User: What surface does my nanobody cover on this STAS-like domain-containing protein from Xanthomonadaceae?

Target: MNKTYSIEETDLASRASAAALRNEVEDVLRSGHVVLDFKSVLSVSESYADEFFGVLIEHYSIAWVFGRLQVIGTSPEVVRTIRKAIRYRLELAERRRSRDVVLCEVKDAVRQHVAAFA

Starting nanobody: EVQLVESGGGLVQPGGSLRLSCAASGVITDYLLTGWFRQAPGKGREFVATHYSTRYGGRTNYADSVKGRFTISRDNAGNSVYLQMNSLRAEDTAVYYCLFFSLEPPEGEEELAYWGQGTQVTVSS

Predicted structure:
């Protein structure tokens, strides 16, 4: 139900290890709460932050993730890297949403034009 | 330091209404998302309502259990968020927490998300 993960590695850089942790944490998040303790973590790569936090918020949403997940013990640099990964994913999602609205409007205009050829 | 203070909770009968307020004590001028979560005894914290800033699409989202009954809003200055709760039911009984998620917090603030202390809402006949 509730679980605390104390991260022992000081430098988090591998997408493979990020994905492994994400999969384990995700199982707990679906039914409970998770605390990630980054007290020993000195650095996080952008790739690690994206694979862990970026993928989670894209799959579920930022509200879903951070309503269940708390990160503690982070340094200012680590926090900045995590925020950058989150921002990047949110900006991509907004660009995709804007493109999809334009495409829907084009399809509607074409549909109306075709219907007029009766 | 950013601190969030919830208010407006209390005891109310089924069918009643309450308006929750959340005020940020620091300056959160460029937030990504604000919203409300709740936690009933013995349960996990659950999503209630969120509002994304206009910079990130401006969308408002609600949990299915509260759609049509609850409305999230904020003031024009952006440091306060509100939850209007109508047609309250016993299952709405919980501690309600506000959330601010900021991507550009004030200098020296290094939290990913800011949570309030909570305000109790009790719906009982």
């Amino acid at each position: 139900m509730n679980k605390t993960y104390s991260i022992e590695e000081t430098d988090l850089a591998s997408r493979a290890s990020a994905a492994a942790l994400r999969n384990e944490v995700e199982d707990v998040l679906r039914s409970g709460h998770v605390v990630l303790d980054f007290k020993s973590v000195l650095s996080v790569s952008e790739s690690y932050a994206d694979e862990f936090f970026g993928v989670l918020i894209e799959h579920y949403s930022i509200a879903w993730v951070f309503g269940r997940l708390q990160v503690i013990g982070t340094s200012p640099e680590v926090v900045r890297t995590i925020r950058k990964a989150i921002r990047y994913r949110l900006e991509l999602a907004e660009r995709r949403r804007s493109r999809d609205v334009v495409l829907c409007e084009v399809k509607d205009a074409v549909r109306q034009h075709v219907a007029a050829f009766a | 330091e950013v601190q969030l203070v919830e208010s407006g909770g209390g005891l109310v009968q089924p069918g009643g209404s309450l308006r929750l307020s959340c005020a940020a004590s620091g300056v959160i001028t460029d937030y990504l998302l604000t919203g409300w979560f709740r936690q009933a005894p013995g349960k996990g914290r659950e999503f209630v309502a969120t509002h994304y800033s206009t910079r990130y699409g401006g969308r408002t989202n609600y949990a299915d259990s509260v759609k049509g009954r609850f409305t999230i809003s904020r003031d024009n200055a952006g440091n306060s968020v509100y939850l209007q709760m109508n047609s309250l039911r016993a299952e709405d009984t919980a501690v309600y927490y506000c959330l601010f998620f900021s991507l550009e917090p004030p200098e020296g603030e290094e939290e990913l998300a800011y949570w309030g202390q909570g305000t109790q809402v009790t719906v009982s006949s």

Expert: It covers a mostly helical patch, with the target's hydrophobic Ile62, Phe66 and Ile86 alongside its positively charged Arg83 and Arg87. Numbering is sequential along each chain, not an antibody scheme. All structures and binding effects here are computed, not measured, and may be mistaken.

User: Does the L112A mutant lose or gain affinity?

Expert: Leu112, in the binder's CDR3 loop, rests against target Phe66, Val71 and Ile82. The mutant is predicted to lose affinity. It has no reliable modelled pose, but alanine is probably too short to fill this hydrophobic spot.

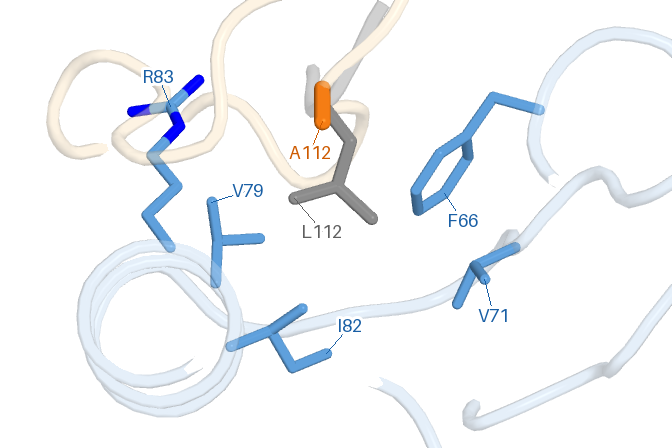
L112A is overlaid on the earlier pose, old side chain gray and new orange, with target residues including Phe66, Val71 and Ile82 in blue. The close-ups each come from a single predicted structure, whose polar contacts are dashed; only those that persist from model to model count as bonds in the text.

User: Say whether F101L/E104R raises binding.

Expert: In CDR3, Phe101 contacts target Ile62, Phe66 and Ile86, while Glu104 forms a salt bridge with target Arg87. The pair lowers predicted binding. The mutant's placement is uncertain; reduced packing and charge repulsion are both plausible causes.

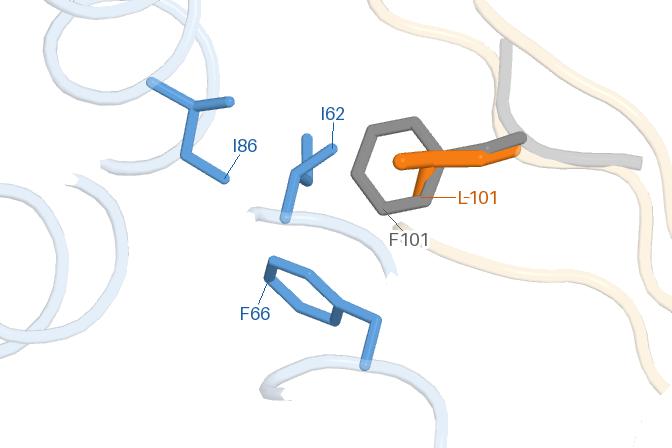
F101L is shown with target Ile62, Phe66 and Ile86.

User: Hypothetically, would E110F make binding worse or better?

Expert: Glu110 in CDR3 lies against target Pro76. Neither worse nor better is the prediction, so the starting design stays. Phenylalanine meets the same proline, apparently gaining nothing from its ring.

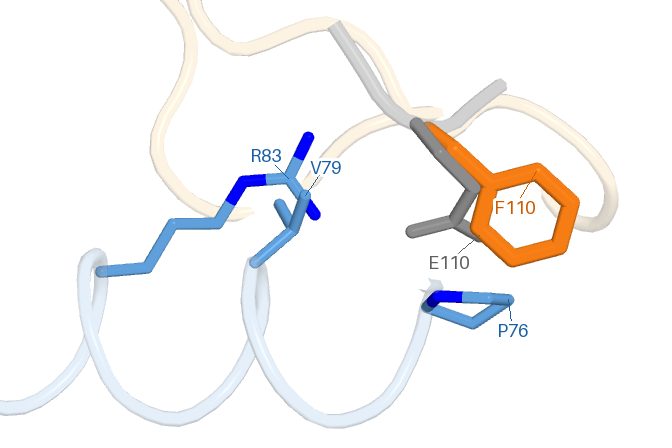
E110F is shown with target Pro76, Val79 and Arg83.

User: Is A113Q/Y114F predicted to strengthen or weaken binding?

Expert: Neither CDR3 residue has a steady target contact beforehand. The pair is predicted to strengthen binding, and this becomes the best design so far. Gln113 hydrogen-bonds to the backbone of target Phe66, Leu69 and Val71 and touches Gln70. Its long, polar side chain probably helps, since Phe114 finds no partner, though the changes aren't tested separately.

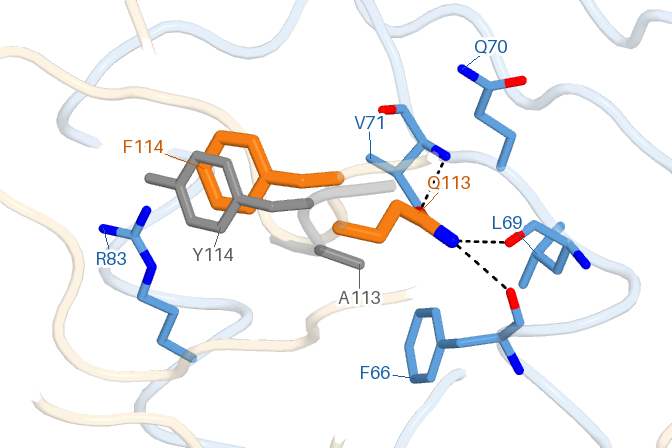
A113Q/Y114F is shown with target Phe66, Leu69, Gln70 and Val71.

User: I'm worried that adding P105V/L112F might wreck binding. Should I be?

Expert: In CDR3, Pro105 leans on target Arg83, and Leu112 now touches target Phe66, Val71, Val79 and Arg83. Yes, binding is predicted to worsen. Val105 still meets Arg83, and Phe112 reaches target Phe66, Val71 and Ile82, so the contacts offer no clear explanation. Losing proline's rigidity may matter.

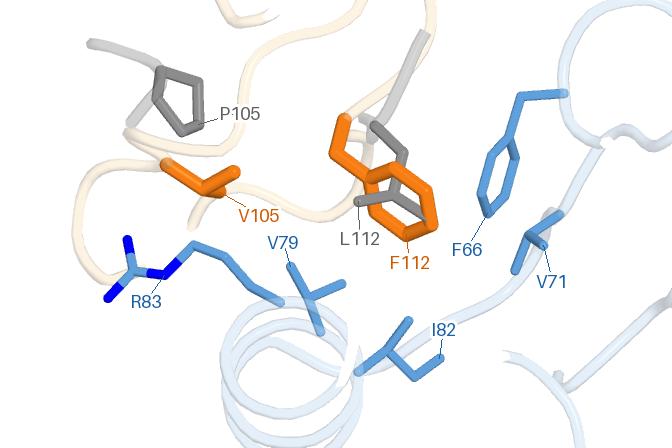
P105V/L112F is shown with target Phe66, Val71, Ile82 and Arg83.

User: Does the Y31F mutant still hold onto the target as well?

Expert: Tyr31 in CDR1 has no lasting contact with the target. The mutant is predicted to hold on even better, so the change is kept. Phe31 makes no steady contact either, and binder Leu32 loses touch with target Ile62, which leaves the benefit of removing the hydroxyl unexplained.

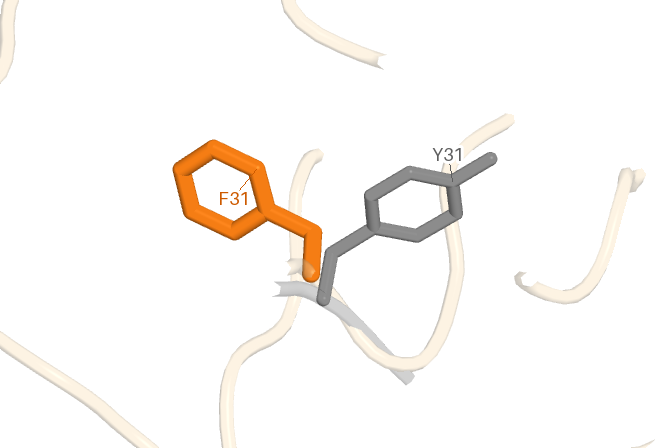
Y31F is shown with no target residue close enough to draw.

User: Does P106V lose or gain affinity against the best design so far?

Expert: Pro106 in CDR3 has no regular target partner. Neither gain nor loss is predicted, so proline stays. Valine also finds no partner, which may explain the tolerance, although binder Glu109 loses a backbone hydrogen bond to target Arg83.

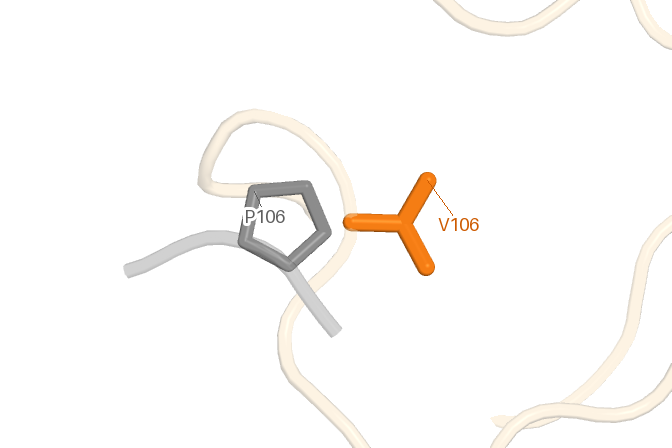
P106V is shown with no target residue in drawing range.

User: Say whether P105D/E110S raises binding.

Expert: Binder Pro105 touches target Arg83, while Glu110 meets target Pro76 and makes a backbone hydrogen bond to Thr74. Predicted binding rises greatly, and both changes carry forward. Ser110 keeps those contacts, and Asp105 forms salt bridges with target Arg80 and Arg83. Binder Glu104 trades its Arg87 bridge for a backbone hydrogen bond to Arg83. A negative charge serving two arginines is the likely gain, though serine may contribute.

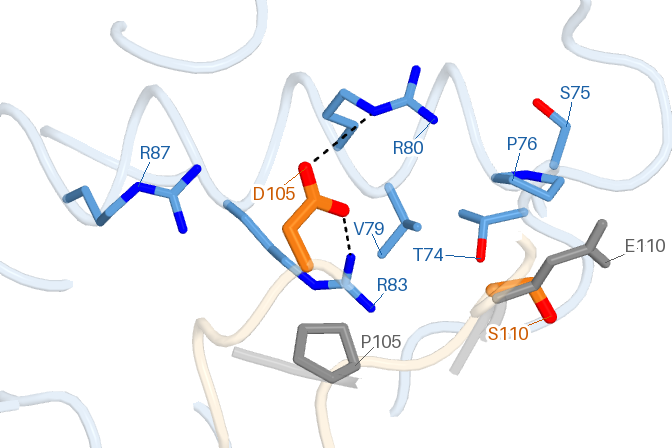
P105D/E110S is shown with target Thr74, Pro76, Arg80 and Arg83.

User: Would I28P/E109D make this binder worse or better?

Expert: Ile28 in CDR1 has no steady contact, and Glu109 in CDR3 only grazes target Pro76, Val79 and Arg83. Binding is expected to be worse, even though Asp109 gains a salt bridge to Arg83. Proline might distort CDR1, or Asp109 might compete with Asp105 for that arginine.

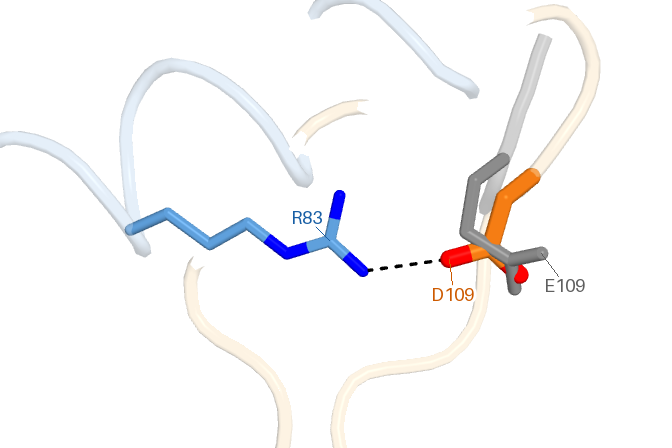
E109D is shown with target Arg83.

User: Is G57S/L112F predicted to strengthen or weaken binding?

Expert: Gly57 in CDR2 lacks a stable contact, while Leu112 sits against target Phe66 and Val79. Predicted binding stays about the same, so neither change is kept. Ser57 remains unengaged, and Phe112 adds target Val71 and Ile82. The site seems to accept a larger hydrophobic group without rewarding it.

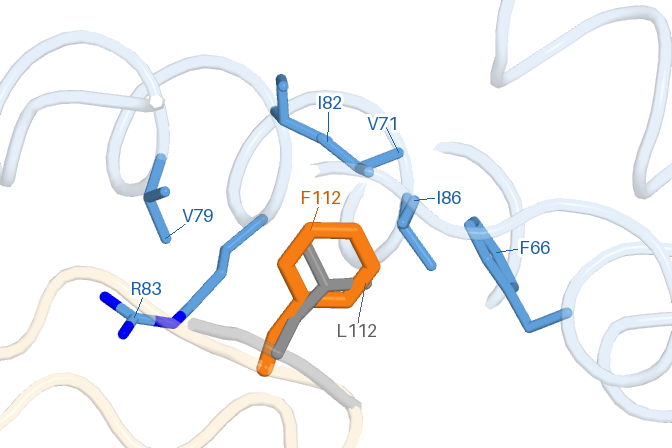
L112F is shown with target Phe66, Val71, Val79 and Ile82.

User: Should I worry that L32F/R55K might wreck binding?

Expert: Leu32 in CDR1 touches target Ile62, and Arg55 in CDR2 has no consistent partner. Yes, predicted binding worsens. Phe32 keeps Ile62 and adds target Leu90, Lys55 stays free, and binder Thr50 loses target Ala63. The bulkier ring may shift nearby packing, but the cause is unclear.

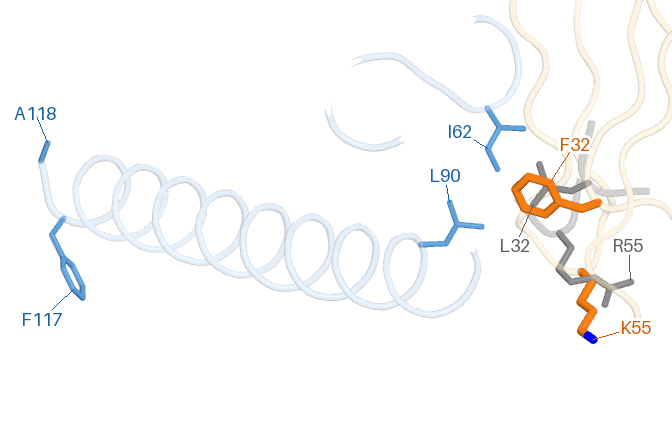
L32F/R55K is shown with target Ile62, Leu90, Phe117 and Ala118.

User: Does Y52S/L99I hold on as well as the best design so far?

Expert: Tyr52 in CDR2 brushes target Ser61, Ile62 and Ala63, and Leu99 in CDR3 skims target Phe66 and Gly67. No, it is predicted to hold on far less well. Ser52 has no steady contact, and Ile99 retains only a light touch on Phe66. Such small losses hardly explain the drop; either original residue may support the binder's loops.

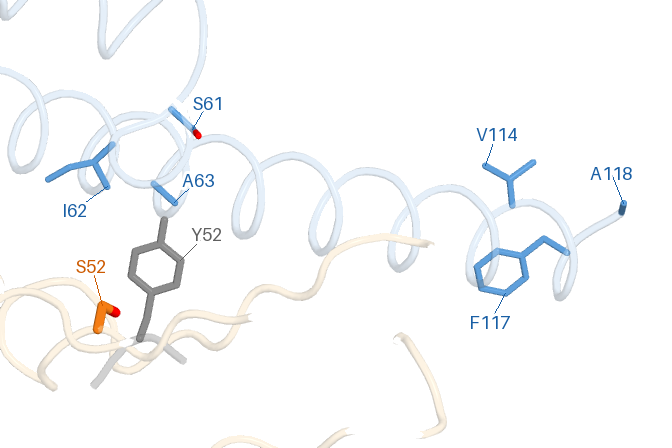
Y52S is shown with target Ser61, Ile62 and Ala63.

User: Tell me whether L33I/D105L loses or gains affinity.

Expert: Leu33 in CDR1 covers target Ile62 and Ala63, while Asp105 bridges target Arg80 and Arg83. The mutant loses predicted affinity. Ile33 keeps both partners, but uncharged Leu105 merely rests on Arg83. The missing salt bridges probably matter, even though binder Glu107 picks one up with Arg80.

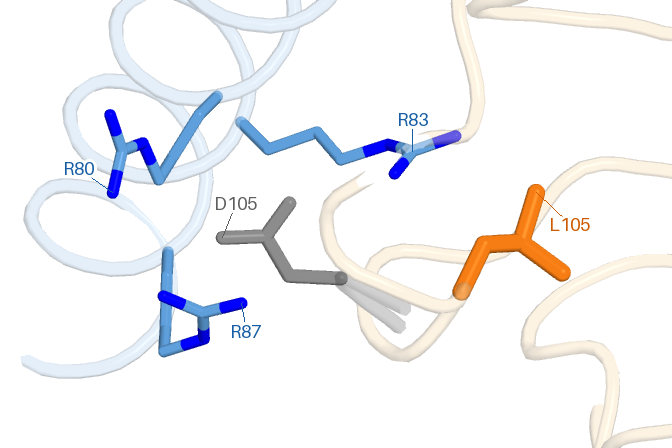
D105L is shown with target Arg80, Arg83 and Arg87.

User: Say whether G108A/S110E raises binding.

Expert: In CDR3, Gly108 grazes target Pro76, and Ser110 contacts target Thr74 and Pro76. It doesn't; predicted binding falls. Glu110 keeps those partners and Ala108 gains a backbone hydrogen bond to target Arg83, but Asp105 loses both salt bridges. Reduced flexibility or the added charge may reshape the loop.

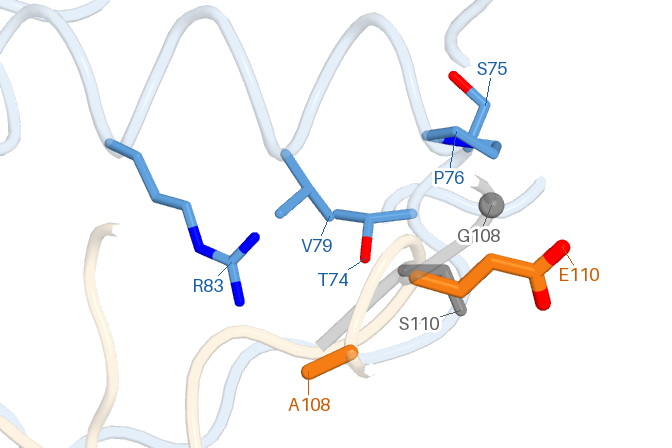
G108A/S110E is shown with target Thr74, Pro76 and Arg83.

User: Hypothetically, would L33V/E109Q bind worse or better?

Expert: Binder Leu33 contacts target Ile62 and Ala63, and Glu109 lightly touches target Pro76, Val79 and Arg83. Far worse is the prediction. Val33 loses Ala63, and Gln109 brushes only Arg83. Valine may be too short, and removing a negative charge near the arginines could add to the cost.

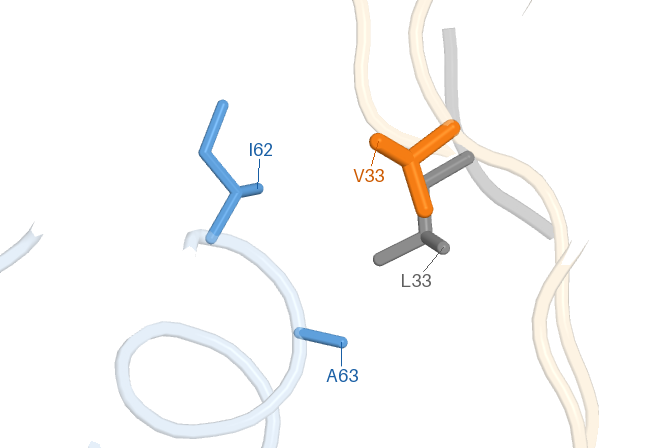
L33V is shown with target Ile62 and Ala63.

User: Is Y56R/D105N predicted to strengthen or weaken binding?

Expert: Tyr56 in CDR2 has no steady contact, while Asp105 pairs with target Arg80 and Arg83. The changes are predicted to weaken binding. Arg56 finds no partner, and Asn105 touches Arg80 and hydrogen-bonds to Arg83 without salt bridges. Asparagine is nearly aspartate's shape, which suggests charge matters, though Arg56 could share the blame.

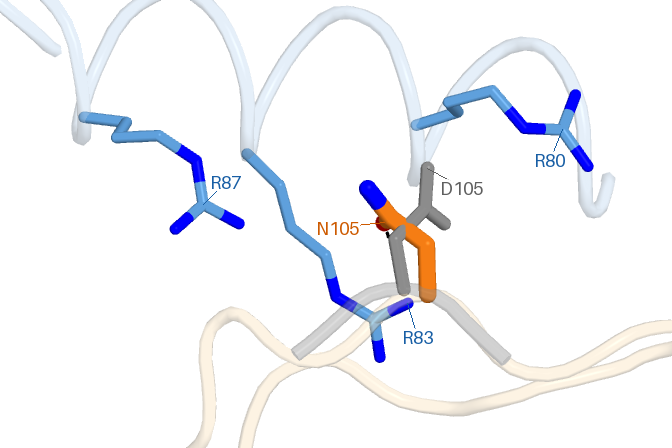
D105N is shown with target Arg80, Arg83 and Arg87.

User: Which design comes out best, and what does this target want?

Expert: The best carries Y31F/P105D/E110S/A113Q/Y114F. It is predicted to bind far better than the start, with a confidently modelled interface.

Final nanobody: EVQLVESGGGLVQPGGSLRLSCAASGVITDFLLTGWFRQAPGKGREFVATHYSTRYGGRTNYADSVKGRFTISRDNAGNSVYLQMNSLRAEDTAVYYCLFFSLEDPEGESELQFWGQGTQVTVSS

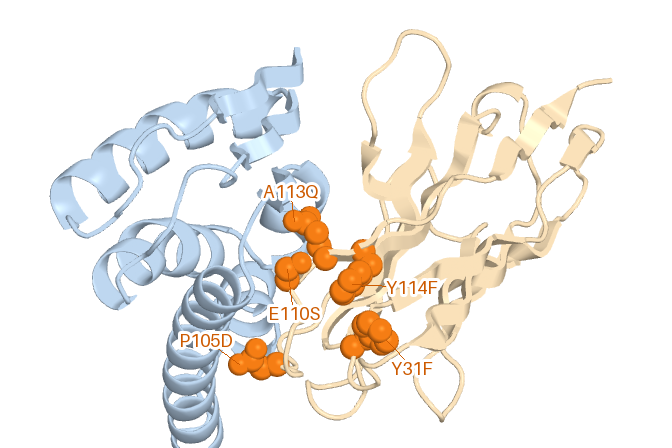
The final complex shows the target in pale blue, the binder in pale orange and the changed side chains as orange spheres.

The predictions favor hydrophobic side chains over target Ile62, Ala63 and Phe66, supplied by binder Leu32, Leu33, Phe101 and Leu112, with Leu103 against target Ile86. Around these, they favor a negative charge at binder position 105 facing target Arg80 and Arg83, and glutamine at 113 bonding to the target's backbone. Both arrive with a companion change, Ser110 and Phe114 respectively, so their individual credit is inferred. Binder Phe31 helps on its own without a steady contact.

The predictions argue against alanine at binder position 112 and, from paired changes only, against shrinking 33, 52 or 101 or neutralizing 105 or 109. Extra contacts alone don't ensure better predicted binding, particularly when the salt bridges to the target's arginines are lost in exchange.